# Design review: an antibody Fv against toxin HicA

Target, toxin HicA from Candidatus Nomurabacteria: MPKVPNYKQLHSVLTSLGFKIIRQKGSHVQYFNGSICITIPKHSNREVSIGVFLEVLKKLNINKDQFWKI

Starting Fv, with its heavy chain (HC) and light chain (LC) each numbered sequentially: VH: QVQLQESGPGLVKPSETLSVTCTVSGGSISNESYNWGWIRQPPGKGLEWIGSILDEEHPEYNPSLKSRVTISVDTSKNQFSLKLSSVTAADTAVYYCARLLIYGFDITSSHDEVSDDHWGQGTLVTVSS VL: DIQMTQSPSTLSASVGDSVTITCRASQSIFTYLAWYQQKPGKAPKLLIYKASDLYSGVPSRFSGSGSGTEFTLTISSLQPDDFATYYCQQTLLAPWTFGQGTKLEIK

Structure prediction before any mutation:
Amino acid sequence: MPKVPNYKQLHSVLTSLGFKIIRQKGSHVQYFNGSICITIPKHSNREVSIGVFLEVLKKLNINKDQFWKI
Amino acid sequence: QVQLQESGPGLVKPSETLSVTCTVSGGSISNESYNWGWIRQPPGKGLEWIGSILDEEHPEYNPSLKSRVTISVDTSKNQFSLKLSSVTAADTAVYYCARLLIYGFDITSSHDEVSDDHWGQGTLVTVSS
Amino acid sequence: DIQMTQSPSTLSASVGDSVTITCRASQSIFTYLAWYQQKPGKAPKLLIYKASDLYSGVPSRFSGSGSGTEFTLTISSLQPDDFATYYCQQTLLAPWTFGQGTKLEIK
């Protein structure tokens, strides 16, 4: 099974990349770092779905090895 | 088409506050999808990002200037302004306002947006006695 | 702060040449890099964002590449309009620092 972050781990990586939460509309959390704005679903308090994780990697243009080293 | 125009006094005395206002036309500053920034360039030198703002609750400032800089928005006049306190000769520069590029990604809908990047013409502010 | 270093500082070339400008970051910025063109007395204009994405309206003779700490802007088949100063900017972490610039002059 591929390793998938929980929401806390995802948040920590985003914070390390300079993102801050600027809005939360229902289950959607909006992160902004001054140039990139990413809206992410928060439906679970434990694991982020593999689909959300892979899409975040794609949009940030990083691979999973890079993600886990941040 | 959006246009940005800087205005303000071209001469400021040392220790006083530098103030520049950007007037936006052909678009609304109230649009939450845009990042409004200030960039400066000393004569003959490179570019320095001063700060930017989505709205009054989400400003971002260059740490080197953070203690002296404020960016504010006046939605009724469709303007945003820069104030830089306690200026010295080192603050002499061309000051640009801009609507800065934002990459917007919505992971849940695969909806991606890219805002435009548009700069004003710049205004020289000289700090001199 | 992330330091951005451009090379060369000045570049001389002729119309029709191809040139490459390099930008180096003091730490990995992944692909969060922009290239701007600036002519005397005018505001910078965005050319490339996200290291390699061509901004709307920019001619295809401009291209960008790179990731991590080393990036290049390539201008193929130089035109008279291309003689200007070029800046890279990292867009990962505030402050969004610029390189010191590369002046492209006509030979």

All structures and binding outcomes described here were predicted computationally rather than measured.

## HC E32K, L101F and F105R

What these substitutions did to predicted binding was weaken it severely. In the starting design, the initial reference, HC Phe105 lay against target Ile36, Ile38 and Lys59 and paired its backbone with target Cys37 and Thr39. HC Glu32 and Leu101 only grazed the target. The variant could not be placed reliably, and no single substitution could be blamed.

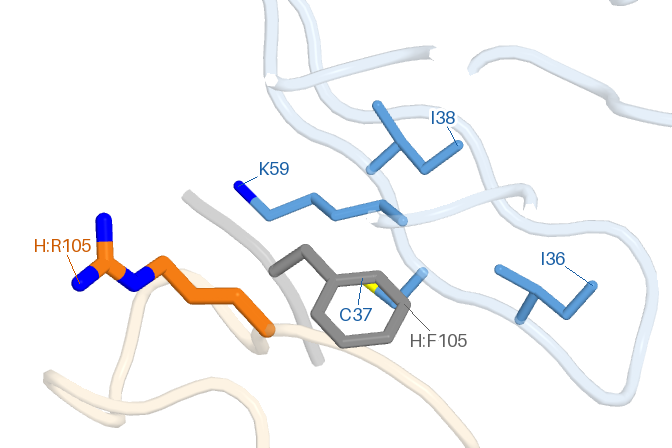
HC F105R, with the old side chain gray, the new one orange, and target Ile36, Cys37, Ile38 and Lys59 blue. These views use one predicted model apiece and draw its polar contacts as dashes; only those that persist from model to model count as bonds in the text.

## HC L101S and LC W96S

Note: this pair was expected to weaken the complex. HC residue 101 remained marginal, but LC Ser96 lost the tryptophan's packing against target Asn33 and Gly34. HC Phe105 and Asp106 also lost contacts with target Thr39. Removing the large ring was the likelier cause.

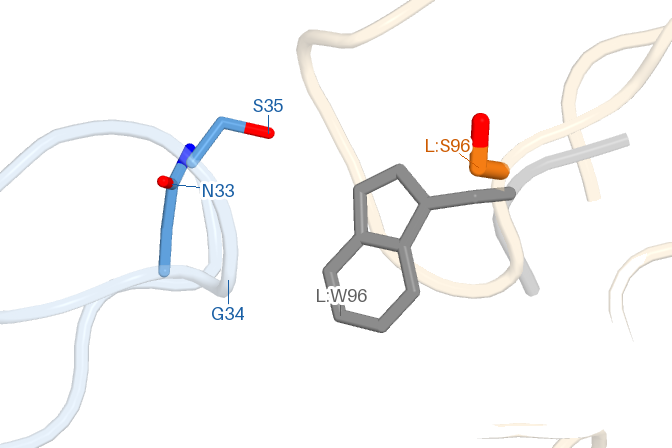
LC W96S beside target Asn33, Gly34 and Ser35.

## HC F105W

Modeling suggested that, upon HC F105W, the binder lost affinity. Tryptophan kept the backbone bond to target Cys37 and reached Glu55, but gave up Ile36 and the bond to Thr39. The larger ring may have fitted poorly along this target strand.

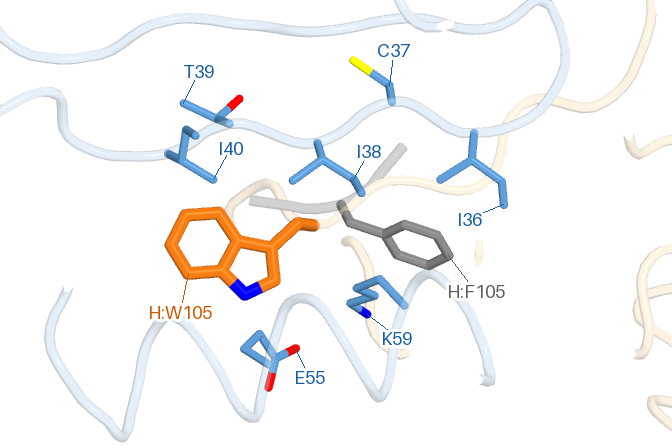
HC F105W with target Ile36 through Ile40, Glu55 and Lys59.

## HC F105L and D112E

The predicted effect of this pair was to weaken binding. HC Asp112 had formed a salt bridge with target Lys59, which HC Phe105 also touched. Neither replacement held a stable contact, so conserving hydrophobicity and charge did not preserve the arrangement.

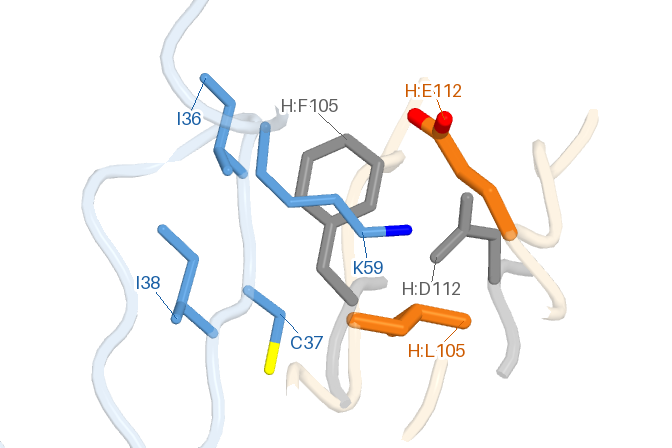
HC F105L and D112E with target Ile36, Cys37, Ile38 and Lys59.

## HC L101H and D112W

These substitutions were expected to weaken the complex greatly. HC Leu101 had only brushed target Ser35, whereas tryptophan at HC 112 removed the charge that paired with target Lys59. That loss may have contributed, but no dependable structure emerged to check it.

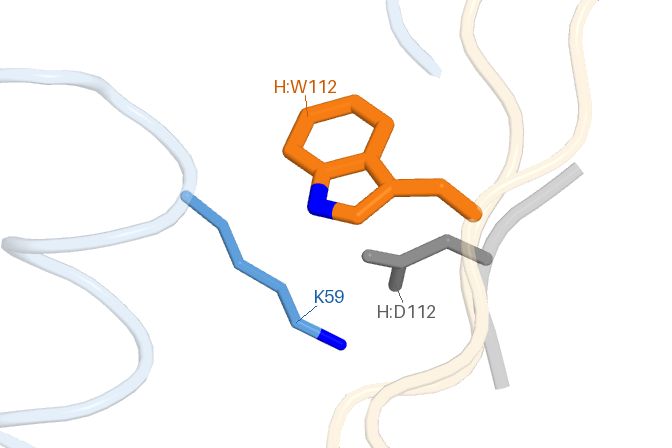
HC D112W beside target Lys59.

## LC L92M

Modeling suggested that the binder roughly retained its affinity upon LC L92M. Methionine lost leucine's packing against target Leu17 but kept the hydrogen bond to target Asn33, which used the binder's backbone. The reference was unchanged.

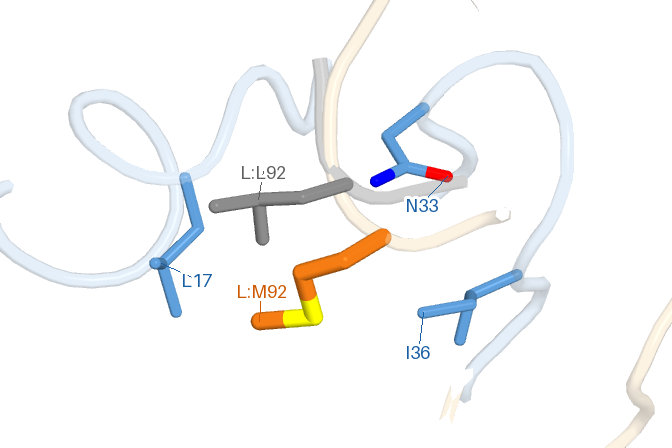
LC L92M with target Leu17, Asn33 and Ile36.

## HC F105E

What HC F105E did to modeled binding was weaken it sharply. A charged group replaced the ring that had rested on target Ile36, Ile38 and Lys59, and the complex had no reliable arrangement. In this background, glutamate apparently could not make up for the lost packing.

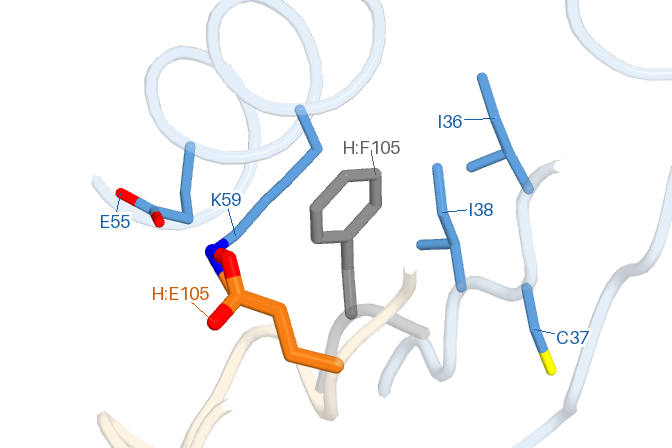
HC F105E with target Ile36, Cys37, Ile38, Glu55 and Lys59.

## LC L92R

Note: LC L92R was expected to leave the complex about as stable. Arginine traded leucine's contacts with target Leu17 and Asn33 for a hydrogen bond to the target Ser16 backbone. The exchange seemed even and was not carried forward.

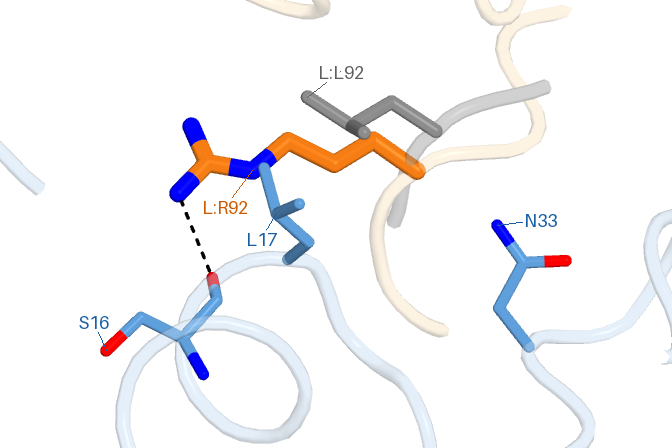
LC L92R with target Ser16, Leu17 and Asn33.

## LC L93Y

Upon LC L93Y, the binder's modeled affinity stayed about the same. Tyrosine lay against target Leu17 as leucine had, while LC Phe30 lost touch with that residue. The ring offered no evident advantage, and the starting design remained the reference.

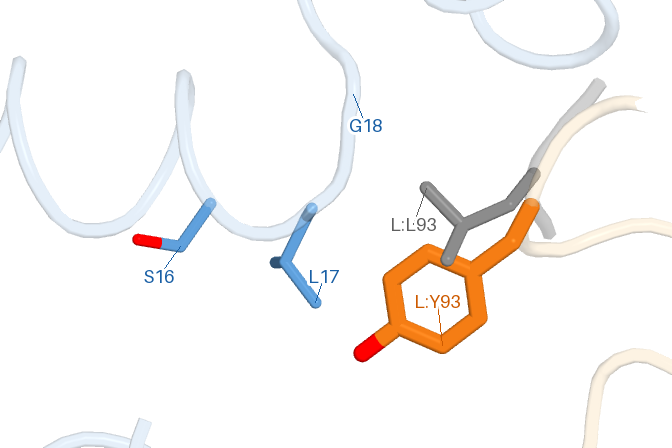
LC L93Y with target Ser16, Leu17 and Gly18.

## HC E60Y and F105I, LC T31I

What these substitutions did to predicted binding was strengthen it, and the variant became the reference. HC Tyr60 exchanged a salt bridge with target Lys20 for packing across target Phe32, Asn33 and Gly34, plus a hydrogen bond to the Phe32 backbone. HC Ile105 lost target Ile36 but preserved the strand pairing. LC Ile31 still touched target Asn61, without threonine's hydrogen bond.

Elsewhere, the backbones of HC Asp106 and Ser109 gained bonds to target Lys59. Tyrosine's ability both to cover a surface and to hydrogen-bond made it a plausible contributor, though it was never tested alone.

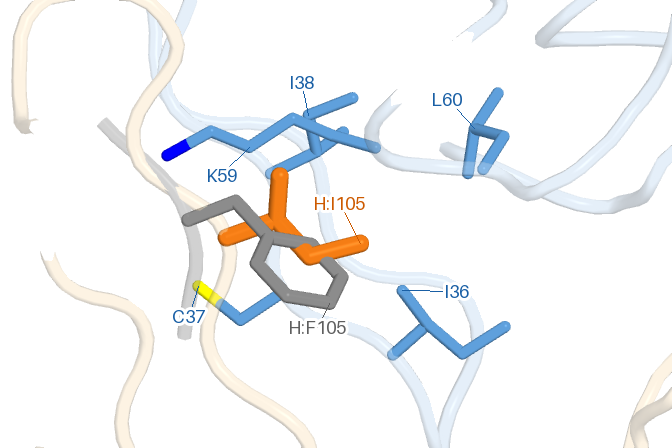
HC F105I with target Ile36, Cys37, Ile38, Lys59 and Leu60.

## HC S110G and LC L93R

This pair was expected to strengthen the complex, and both were carried forward. The direct contacts did not explain the gain: HC Gly110 stayed peripheral, and LC Arg93 left target Leu17 without finding a stable partner. LC Phe30 gained target Asn61 and LC Tyr32 bonded to the target Lys59 backbone, while HC Asp106 and Thr108 lost contacts. Glycine's flexibility may have let the CDR-H3 loop resettle.

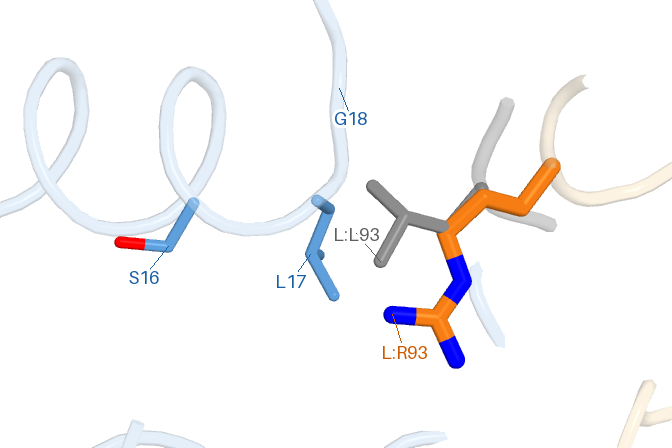
LC L93R with target Ser16, Leu17 and Gly18.

## HC E32D, LC Y32L and T91L

Modeling suggested that this variant lost affinity relative to the new reference. HC Asp32 preserved the salt bridge that glutamate now made with target Arg23. LC Leu32 still met target Ile36 but lost tyrosine's bond to the Lys59 backbone, and LC Leu91 lost the backbone bond to target Ser35. The missing LC hydrogen bonds were the likelier cost.

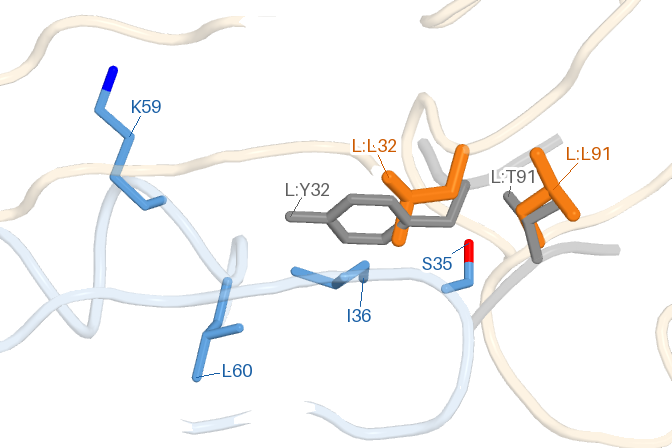
LC Y32L and T91L with target Ser35, Ile36, Lys59 and Leu60.

## LC Y32S, T91I and L92Y

The predicted effect of these substitutions was to weaken binding greatly. LC Ser32 kept neither of tyrosine's contacts with target Ile36 and Lys59, while LC Ile91 and Tyr92 lost the backbone bonds to target Ser35 and Asn33. A small residue at LC 32 and bulkier ones nearby probably disturbed how the LC sat on this loop.

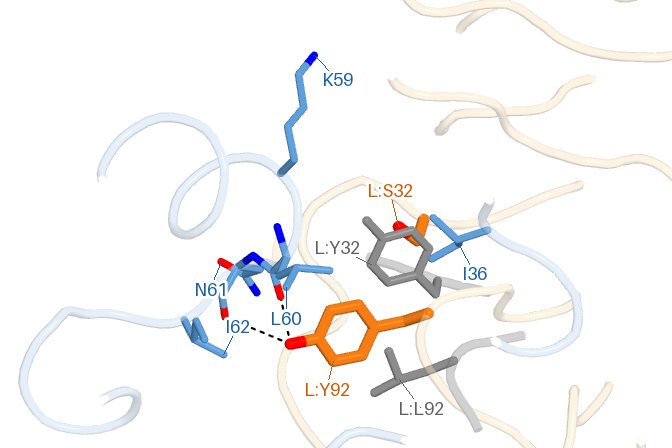
LC L92Y and Y32S with target Ile36 and Lys59 through Ile62.

## HC I105E

Note: HC I105E was expected to strengthen the complex, and the variant became the reference. Glutamate kept isoleucine's packing against target Ile38 and Lys59 and the backbone bond to Cys37. It added a salt bridge to target Lys59 and replaced backbone pairing at Thr39 with side-chain hydrogen bonds. HC Ile107 moved from target Ile38, Thr39 and Pro41 toward Ile22 and Gln30.

Glutamate at this position had been strongly disfavored in the starting design. The intervening substitutions presumably allowed a loop arrangement in which its carboxylate found polar partners, although which of them mattered was unresolved.

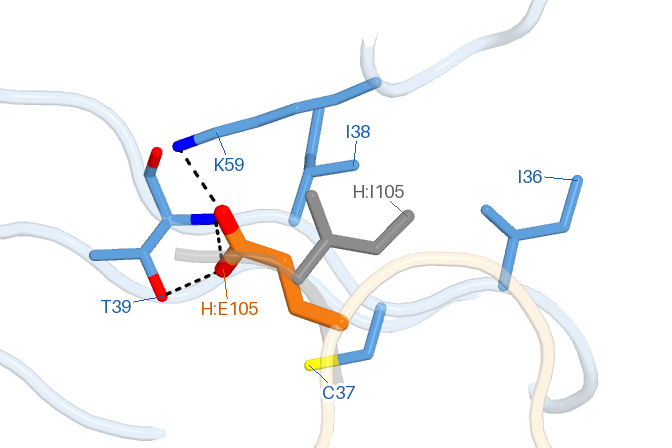
HC I105E with target Ile36 through Thr39 and Lys59.

## HC H58N

Modeling suggested that, upon HC H58N, the binder kept about the same affinity. Asparagine rested against target Ile22 as histidine had, so this contact apparently needed no ring. The substitution was not adopted.

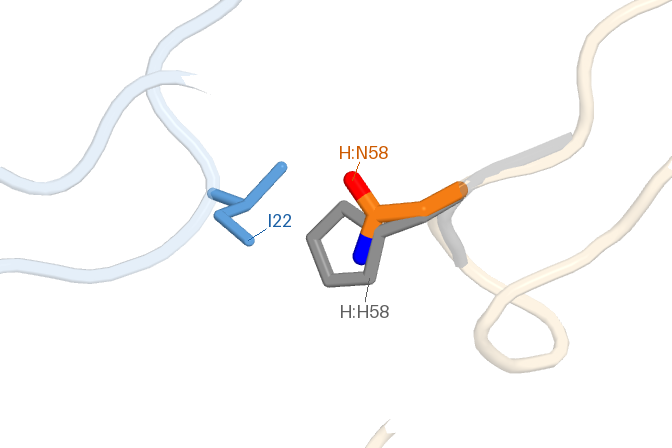
HC H58N beside target Ile22.

## HC I102L and LC W96N

What this pair did to computed binding was weaken it severely. HC Leu102 kept target Phe32 and added Cys37, but LC Asn96 only skimmed the target Asn33–Ser35 loop that tryptophan had covered. HC Glu105 lost its side-chain bonds to target Thr39 and paired through its backbone instead. As with LC W96S, loss of the ring was the main suspect, though neither variant isolated it.

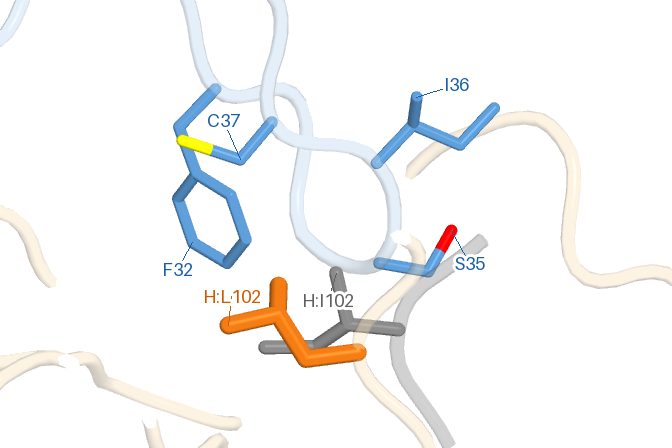
HC I102L with target Phe32, Ser35, Ile36 and Cys37.

## The resulting design

The best design was the HC I105E variant, predicted to bind far better than the start. Relative to the starting Fv, it carried HC E60Y, F105E (by way of isoleucine) and S110G, with LC T31I and L93R.

Final sequence: VH: QVQLQESGPGLVKPSETLSVTCTVSGGSISNESYNWGWIRQPPGKGLEWIGSILDEEHPYYNPSLKSRVTISVDTSKNQFSLKLSSVTAADTAVYYCARLLIYGEDITSGHDEVSDDHWGQGTLVTVSS VL: DIQMTQSPSTLSASVGDSVTITCRASQSIFIYLAWYQQKPGKAPKLLIYKASDLYSGVPSRFSGSGSGTEFTLTISSLQPDDFATYYCQQTLRAPWTFGQGTKLEIK

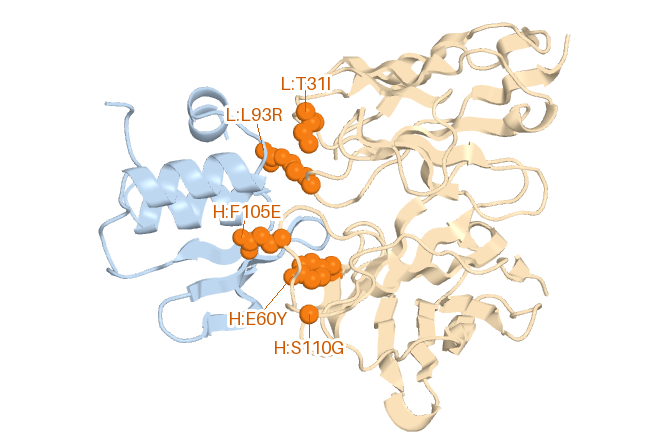
The final complex, with the target pale blue, the binder pale orange and side chains that differ from the start as orange spheres.

## What the predictions favored against HicA

The predictions favored an HC loop paired with the target's Ser35–Thr39 stretch through HC Tyr103 and residue 105. The side chain suited to HC 105 depended on its surroundings. Phenylalanine beat tryptophan and glutamate in the starting design, while glutamate beat isoleucine once it could engage target Thr39 and Lys59. That glutamate is best kept together with the other adopted substitutions.

Around this strand, the favored designs used aromatic residues: HC Tyr60 over target Phe32–Gly34, LC Trp96 on target Asn33–Ser35, and LC Tyr32 between target Ile36 and the helix backbone at Lys59 or Leu60. They also kept the small LC Thr91, whose backbone bonded to target Ser35. HC 58, LC 92 and LC 93 tolerated the single substitutions tried.

The changes to avoid, on evidence from combined substitutions only, were shrinking LC Trp96 or Tyr32, enlarging LC Thr91, and replacing HC Asp112 while it paired with target Lys59.